# Shaping a minibinder against a DUF6697 family protein

Our starting design was a 63-residue helical minibinder, set against a DUF6697 family protein from Acidovorax, or possibly one domain of it.

The target sequence: MTKPFRIGSYYTRDEISARLGGTKQWYLPTVDSKVVAVCLRKEHNPKAPNVVLCGSGPKIAKTGEWLAAATWTLPVFVKEAENRWRYCGRYKVASSCTSGPIFKREIAGHENPGSITRVVFLKRAFK

The starting binder: QGEYDITEKEVLALQAKMEKMSDEEAAKFVKEGEKKGDPNFAAAKDLLIDMVGYKEADKLMSQ

In silico complex, binder last:
Amino acid sequence: MTKPFRIGSYYTRDEISARLGGTKQWYLPTVDSKVVAVCLRKEHNPKAPNVVLCGSGPKIAKTGEWLAAATWTLPVFVKEAENRWRYCGRYKVASSCTSGPIFKREIAGHENPGSITRVVFLKRAFK
Amino acid sequence: QGEYDITEKEVLALQAKMEKMSDEEAAKFVKEGEKKGDPNFAAAKDLLIDMVGYKEADKLMSQ
Repeated sequence: MTKPFRIGSYYTRDEISARLGGTKQWYLPTVDSKVVAVCLRKEHNPKAPNVVLCGSGPKIAKTGEWLAAATWTLPVFVKEAENRWRYCGRYKVASSCTSGPIFKREIAGHENPGSITRVVFLKRAFK
Repeated sequence: QGEYDITEKEVLALQAKMEKMSDEEAAKFVKEGEKKGDPNFAAAKDLLIDMVGYKEADKLMSQ
């Protein structure tokens, strides 16, 4: 008997991958070109779980594009210790940007702003 | 649009109900909700995916 992920409970990347698919290392694991989960570290995404800073490079930038285009809900996890990921609930993509004043504001404090290709804003899926 | 038609309180109640079901019972519950247009269908489907994963949920829903 299996149970849904519980908000506030902790899971390993193995557990997340076994249930949802995708790799255990990527912050945006995918299956068949769909993002299946969002796995964030506050060191890289200080506004997790609500703001995702998407990196550069061909594969990483493409996955960020897939995230921004998602019309389905996404389970979001935030790392709180080594291999200890807190489930934050299901989120929808509210908006995203790749340039302009909102984009510049969101990347301004980042260690390497030039590596950020997209900012994606998430909100909880509930009413 | 990636948004539920029900509130967080209603989703939590739905989750409590579904986590007592077998995988097969949960899938049947989701299928019946889809057929009758239940406003909880989107949340129920996501809960099934959270229970058994994307691949198994697709399999169970197609039976």

The binder's opening loop lay along the target's C-terminal tail, making backbone hydrogen bonds to target Ala125 and Lys127. Its first and third helices met the target's N-terminal loop around Pro4, and the third also offered two aspartates to target Arg90.

Every structure and outcome here came from computation, and none from experiment. Each step made one or more replacements in the best design so far, which we'll call the template, and was compared with it.

## 1. Y4R

We began with Y4R, and it was predicted to be damaging. Tyr4, in the binder's opening loop, had rested against target Thr73, Ala125 and Phe126, with a backbone hydrogen bond to Ala125. The arginine variant could not be placed reliably. A flexible, charged chain was probably a poor substitute for a broad ring.

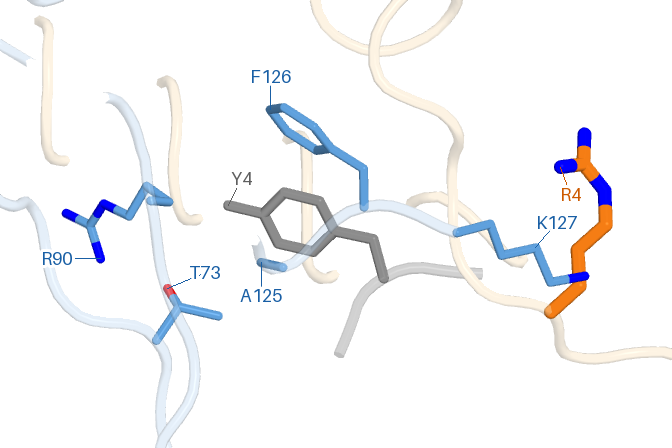
Y4R laid onto the earlier pose near target Thr73, Ala125 and Phe126, with the old side chain gray, the new one orange and target residues blue. Only one of the repeated predictions is pictured each time, with dashes for its possible hydrogen bonds; the discussion ignores those that don't recur across predictions.

## 2. Y4H

Y4H was also predicted to be damaging. Histidine kept a ring at this binder position, but a smaller, more polar one, and again no dependable complex emerged. The patch around target Phe126 seemed to need more nonpolar surface. Tyrosine stayed.

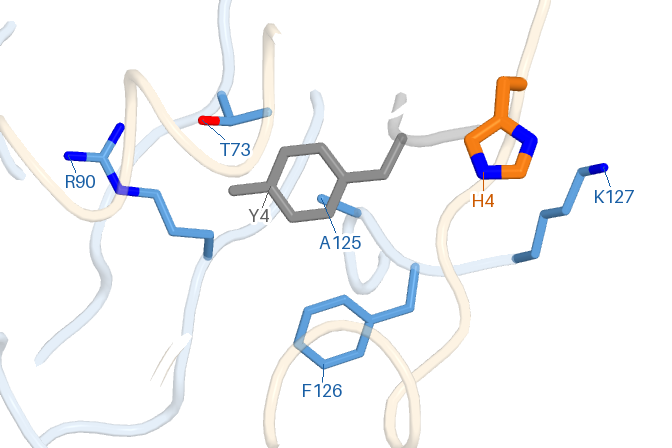
Y4H laid onto the earlier pose near target Thr73, Ala125 and Phe126.

## 3. Q15E

The prediction for Q15E was advantageous, and it gave us a new template. In the binder's first helix, Gln15 had touched target Pro4 and hydrogen-bonded to the backbone of target Phe5. Glutamate kept only the Pro4 contact.

Nearby, binder Glu19 traded its packing on target Pro4 for a salt bridge with target Lys3. The bonds from binder Tyr4 to target Ala125 and from binder Glu8 to target Arg124 disappeared. Extra negative charge may have suited this basic stretch of the target, but the contacts alone hardly explained the gain.

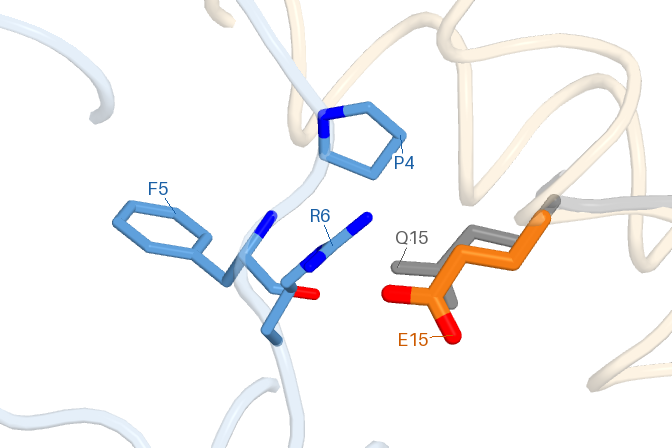
Q15E beside target Pro4, Phe5 and Arg6.

## 4. E3W/I49M/Y54Q

Together, E3W/I49M/Y54Q were predicted to be severely damaging. Binder Glu3 had formed a salt bridge with target Lys92, Ile49 in the third helix had grazed target Leu20, and Tyr54 in the fourth had leaned on target Lys34. The variant had no trustworthy pose, and we could not assign the blame to any one replacement.

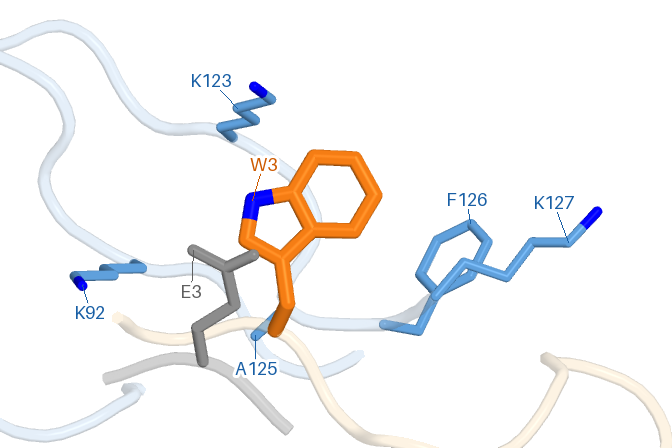
E3W with target Lys92, Lys123 and Ala125.

## 5. Q1N/D5N

Next came Q1N/D5N, predicted to be highly damaging. Both sat in the binder's opening loop, where Gln1 had only skimmed target residues 71 to 73, and Asp5 target Lys127. Such light contacts did little to explain why the complex became uncertain.

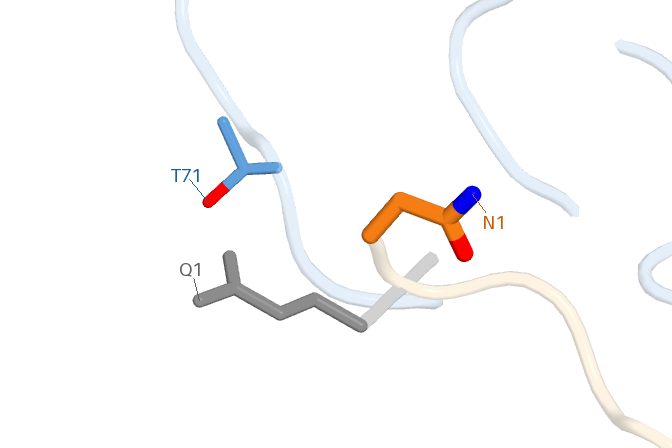
Q1N laid onto the earlier pose near target Thr71.

## 6. G2T

On its own, G2T was predicted to be very damaging. Binder Gly2 had made a backbone hydrogen bond with target Thr71, and with threonine the binder found no reliable placement. Glycine allows backbone angles that other residues resist, and the loop may have needed that freedom.

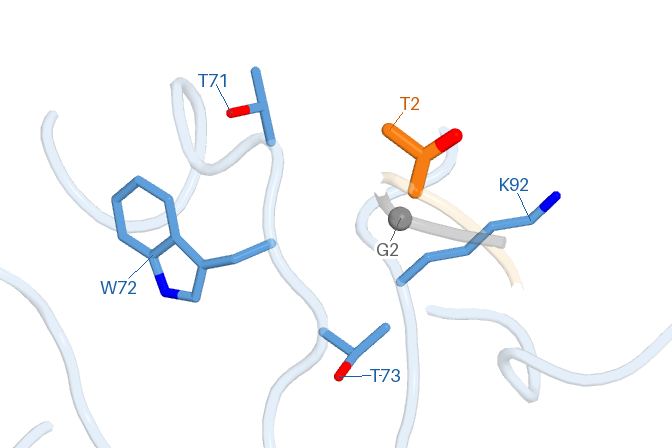
G2T near target Thr71, Trp72, Thr73 and Lys92.

## 7. Q1M/M51E/Y54F

For Q1M/M51E/Y54F, the predicted effect was strongly damaging. Binder Gln1 had been marginal, Tyr54 had touched target Lys34, and Met51, in the third helix, had covered target Lys3 and Pro4. No convincing pose remained. A charge against proline was one plausible cost, though it was not tested alone.

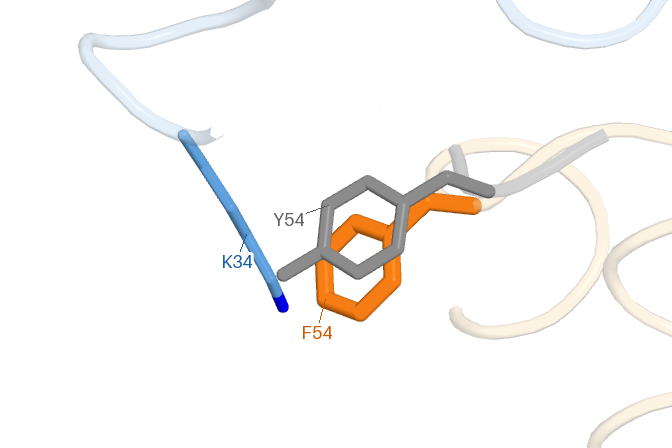
Y54F laid onto the earlier pose beside target Lys34.

## 8. E8L/E15Q/D50E

E8L/E15Q/D50E was predicted to be highly advantageous and became the template. In the binder's first helix, Leu8 lay against target Phe126 as glutamate had, but offered the ring a nonpolar partner. The returning Gln15 recovered its hydrogen bond to the backbone of target Phe5.

Binder Glu50, in the third helix, kept everything aspartate had done: packing on target Pro4 and Phe5, a backbone hydrogen bond to Arg19, a hydrogen bond to Tyr87 and a salt bridge with Arg90. One carbon longer, it also reached the Phe5 backbone.

The opening loop shifted too. Binder Tyr4 moved from target Thr73 to Arg90 and regained its bond to Ala125, while binder Gly2 let go of target Thr71. The credit belonged to the set, so undoing step 3 here did not show that glutamine itself was better.

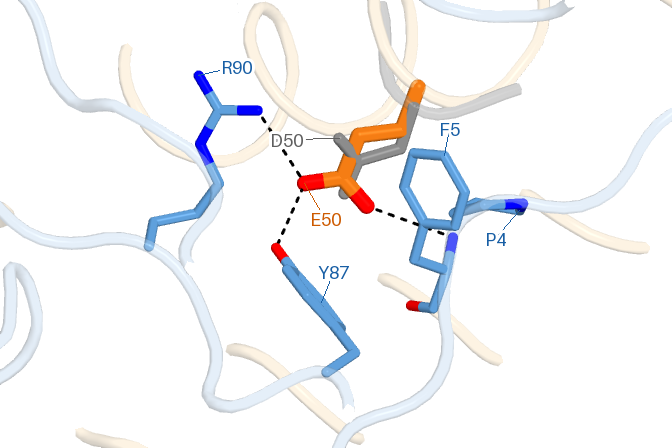
D50E among target Pro4, Phe5, Tyr87 and Arg90.

## 9. E3V/D23I

The pair E3V/D23I was predicted to be advantageous, and we carried both forward. Binder Glu3 had held salt bridges with target Lys92 and Lys123. Valine gave those up, nestled against target Thr73 and Lys92, and added a backbone hydrogen bond to target Ala125. In the binder's second helix, Asp23 had lacked a lasting contact, whereas isoleucine settled on target Thr2. Nonpolar packing apparently outweighed the lost charges, although either replacement could have driven the gain.

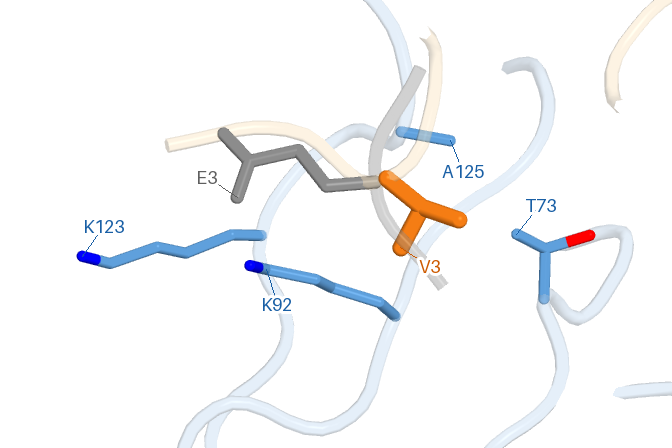
E3V with target Thr73, Lys92, Lys123 and Ala125.

## 10. G2K

G2K was predicted to be damaging, so the template stood. Binder Gly2 now only brushed target Lys92 and residues 124 to 126, and lysine made no persistent contact at all. As with threonine, the cost may have been the loop's freedom to bend.

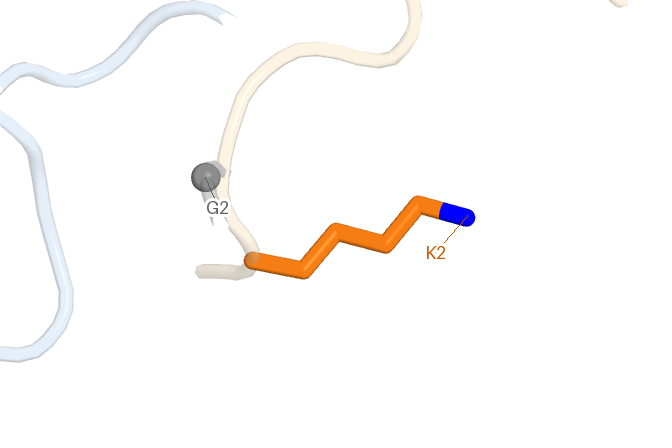
G2K, with the old binder laid onto the new pose and no target residue close enough to draw.

## 11. Y4D/D46Y

With Y4D/D46Y, the prediction was severely damaging. Binder Tyr4 had packed against target Arg90, Ala125 and Phe126, while Asp46, in the third helix, had hydrogen-bonded to target Thr73 and paired with Arg90. Swapping ring and acid left no credible pose. Both had flanked the same arginine, but their roles did not appear interchangeable.

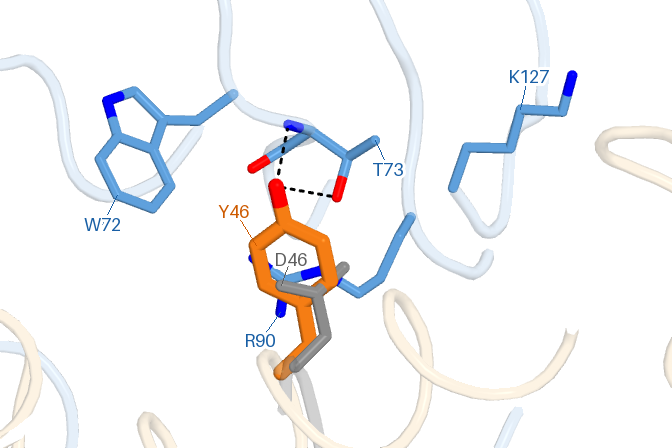
D46Y near target Trp72, Thr73 and Arg90.

## 12. E50S

E50S was predicted to be damaging. Binder Ser50 still touched target Pro4 and kept the hydrogen bonds involving target Phe5 and Arg19. It lost the packing on Phe5, the hydrogen bond to Tyr87 and the salt bridge with Arg90, all of which both acids had made. Serine probably lacked the reach and charge, and a new contact between binder Thr7 and target Lys127 did not compensate.

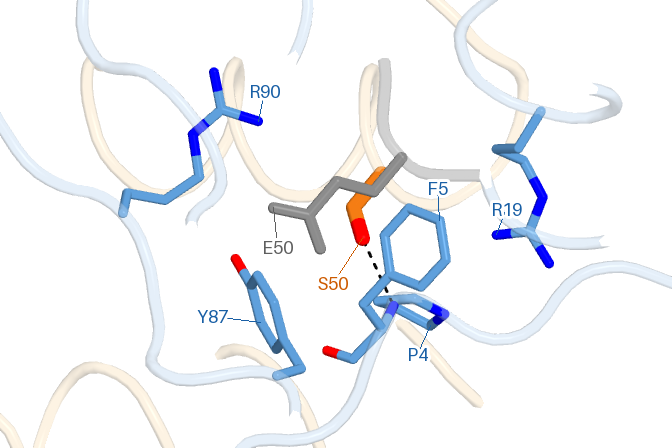
E50S among target Pro4, Phe5, Arg19, Tyr87 and Arg90.

## 13. D5G/L47F

D5G/L47F was predicted to be tolerated, with essentially no change. Binder Gly5 grazed target Lys127 as aspartate had, and Phe47, in the third helix, sat on target Pro4 as leucine had. The larger side chain found no extra partner, and we kept the template.

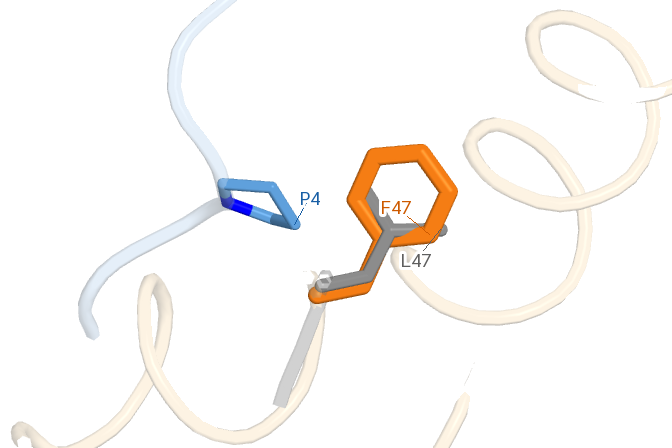
L47F against target Pro4.

## 14. Q1M/L8M/Y54F

A heavily damaging effect was predicted for Q1M/L8M/Y54F. Binder Gln1 had by now acquired a backbone hydrogen bond to target Lys92, which methionine lost. Binder Met8 kept target Phe126 and added Ile7. Binder Tyr54 had come to rest on target Leu20 and Val36, hydrogen-bonding to the Val36 backbone. Phenylalanine, lacking the hydroxyl, lay against target Lys34 instead.

Neighboring binder residues Gly53 and Lys55 picked up contacts, to no net benefit. The lost hydrogen bonds may have mattered, but no replacement was isolated.

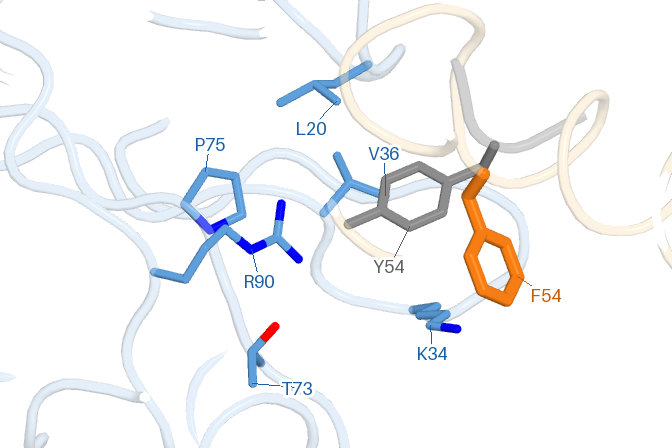
Y54F near target Leu20, Lys34 and Val36.

## 15. G53L

The single replacement G53L was predicted to be very damaging. Gly53, in the turn between the binder's third and fourth helices, had made only glancing contact with target Arg19. With leucine, the pose became unreliable. The bulk may have crowded the target or strained the turn.

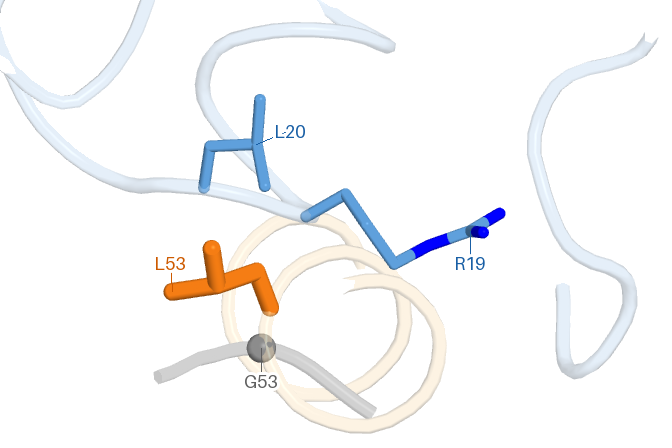
G53L laid onto the earlier pose near target Arg19 and Leu20.

## 16. I49L/M51Q

I49L/M51Q was predicted to be strongly damaging. Binder residue 49 went from skimming target Leu20 to packing on Trp72. Met51 had covered target Thr2 and Pro4, whereas glutamine turned to target Met1 and Thr2, hydrogen-bonding to the latter. Binder Leu47 and Glu50 also came off Pro4, and binder Tyr4 left target Arg90. Several new contacts formed, but uncovering the proline probably cost more.

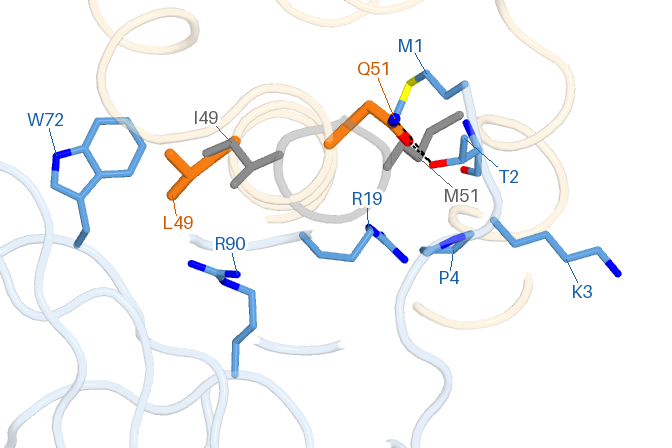
M51Q and I49L with target Met1, Thr2, Pro4 and Trp72.

## 17. D46E/M51K

For D46E/M51K, the outcome was predicted to be severely damaging, and the variant could not be positioned with confidence. Glutamate lengthened the binder acid that had linked target Thr73 and Arg90, while lysine put a charge where methionine had covered target Thr2 and Pro4. Either could have been responsible.

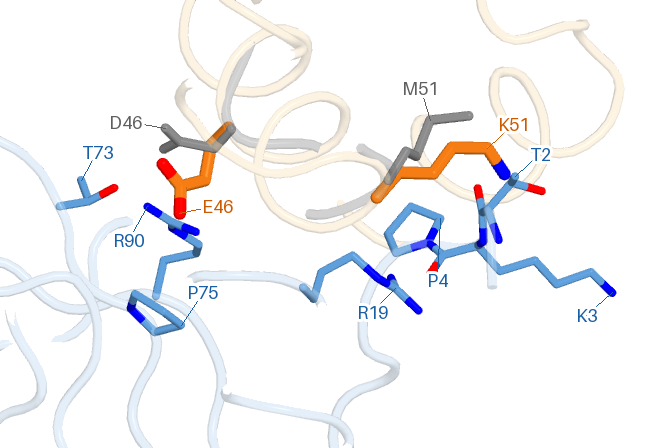
D46E and M51K laid onto the earlier pose near target Thr2, Pro4, Thr73 and Arg90.

## What this target wanted

The best design was the template from step 9, carrying E3V/E8L/D23I/D50E. Its modelled interface was confident, and it was predicted to bind far better than the start.

The final binder: QGVYDITLKEVLALQAKMEKMSIEEAAKFVKEGEKKGDPNFAAAKDLLIEMVGYKEADKLMSQ

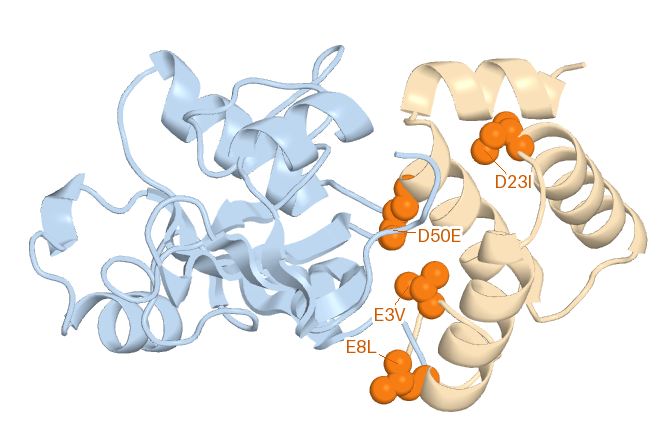
The whole final complex, with the target pale blue, the binder pale orange and the side chains that differ from the start as orange spheres.

Along the target's tail, the predictions favored a binder loop paired through its backbone, with tyrosine at position 4. Valine at 3 and leucine at 8 added nonpolar packing, though each arrived alongside other replacements.

Around target Pro4, they favored nonpolar cover from Met51 and from leucine or phenylalanine at binder position 47, with Ile23 on neighboring target Thr2. Binder position 15 worked as either glutamine or glutamate, depending on the template. Target Arg90 was best served by two binder acids, Asp46 and Glu50, the latter also reaching target Tyr87 and the Phe5 backbone. Binder Tyr54 completed the edge at target Leu20 and Val36.

The predictions argued against replacing binder Gly2, Tyr4 or Gly53, and against cutting Glu50 down to serine. Polar or charged residues at 51, and the loss of Tyr54, also looked risky, although those were only ever tried in combination.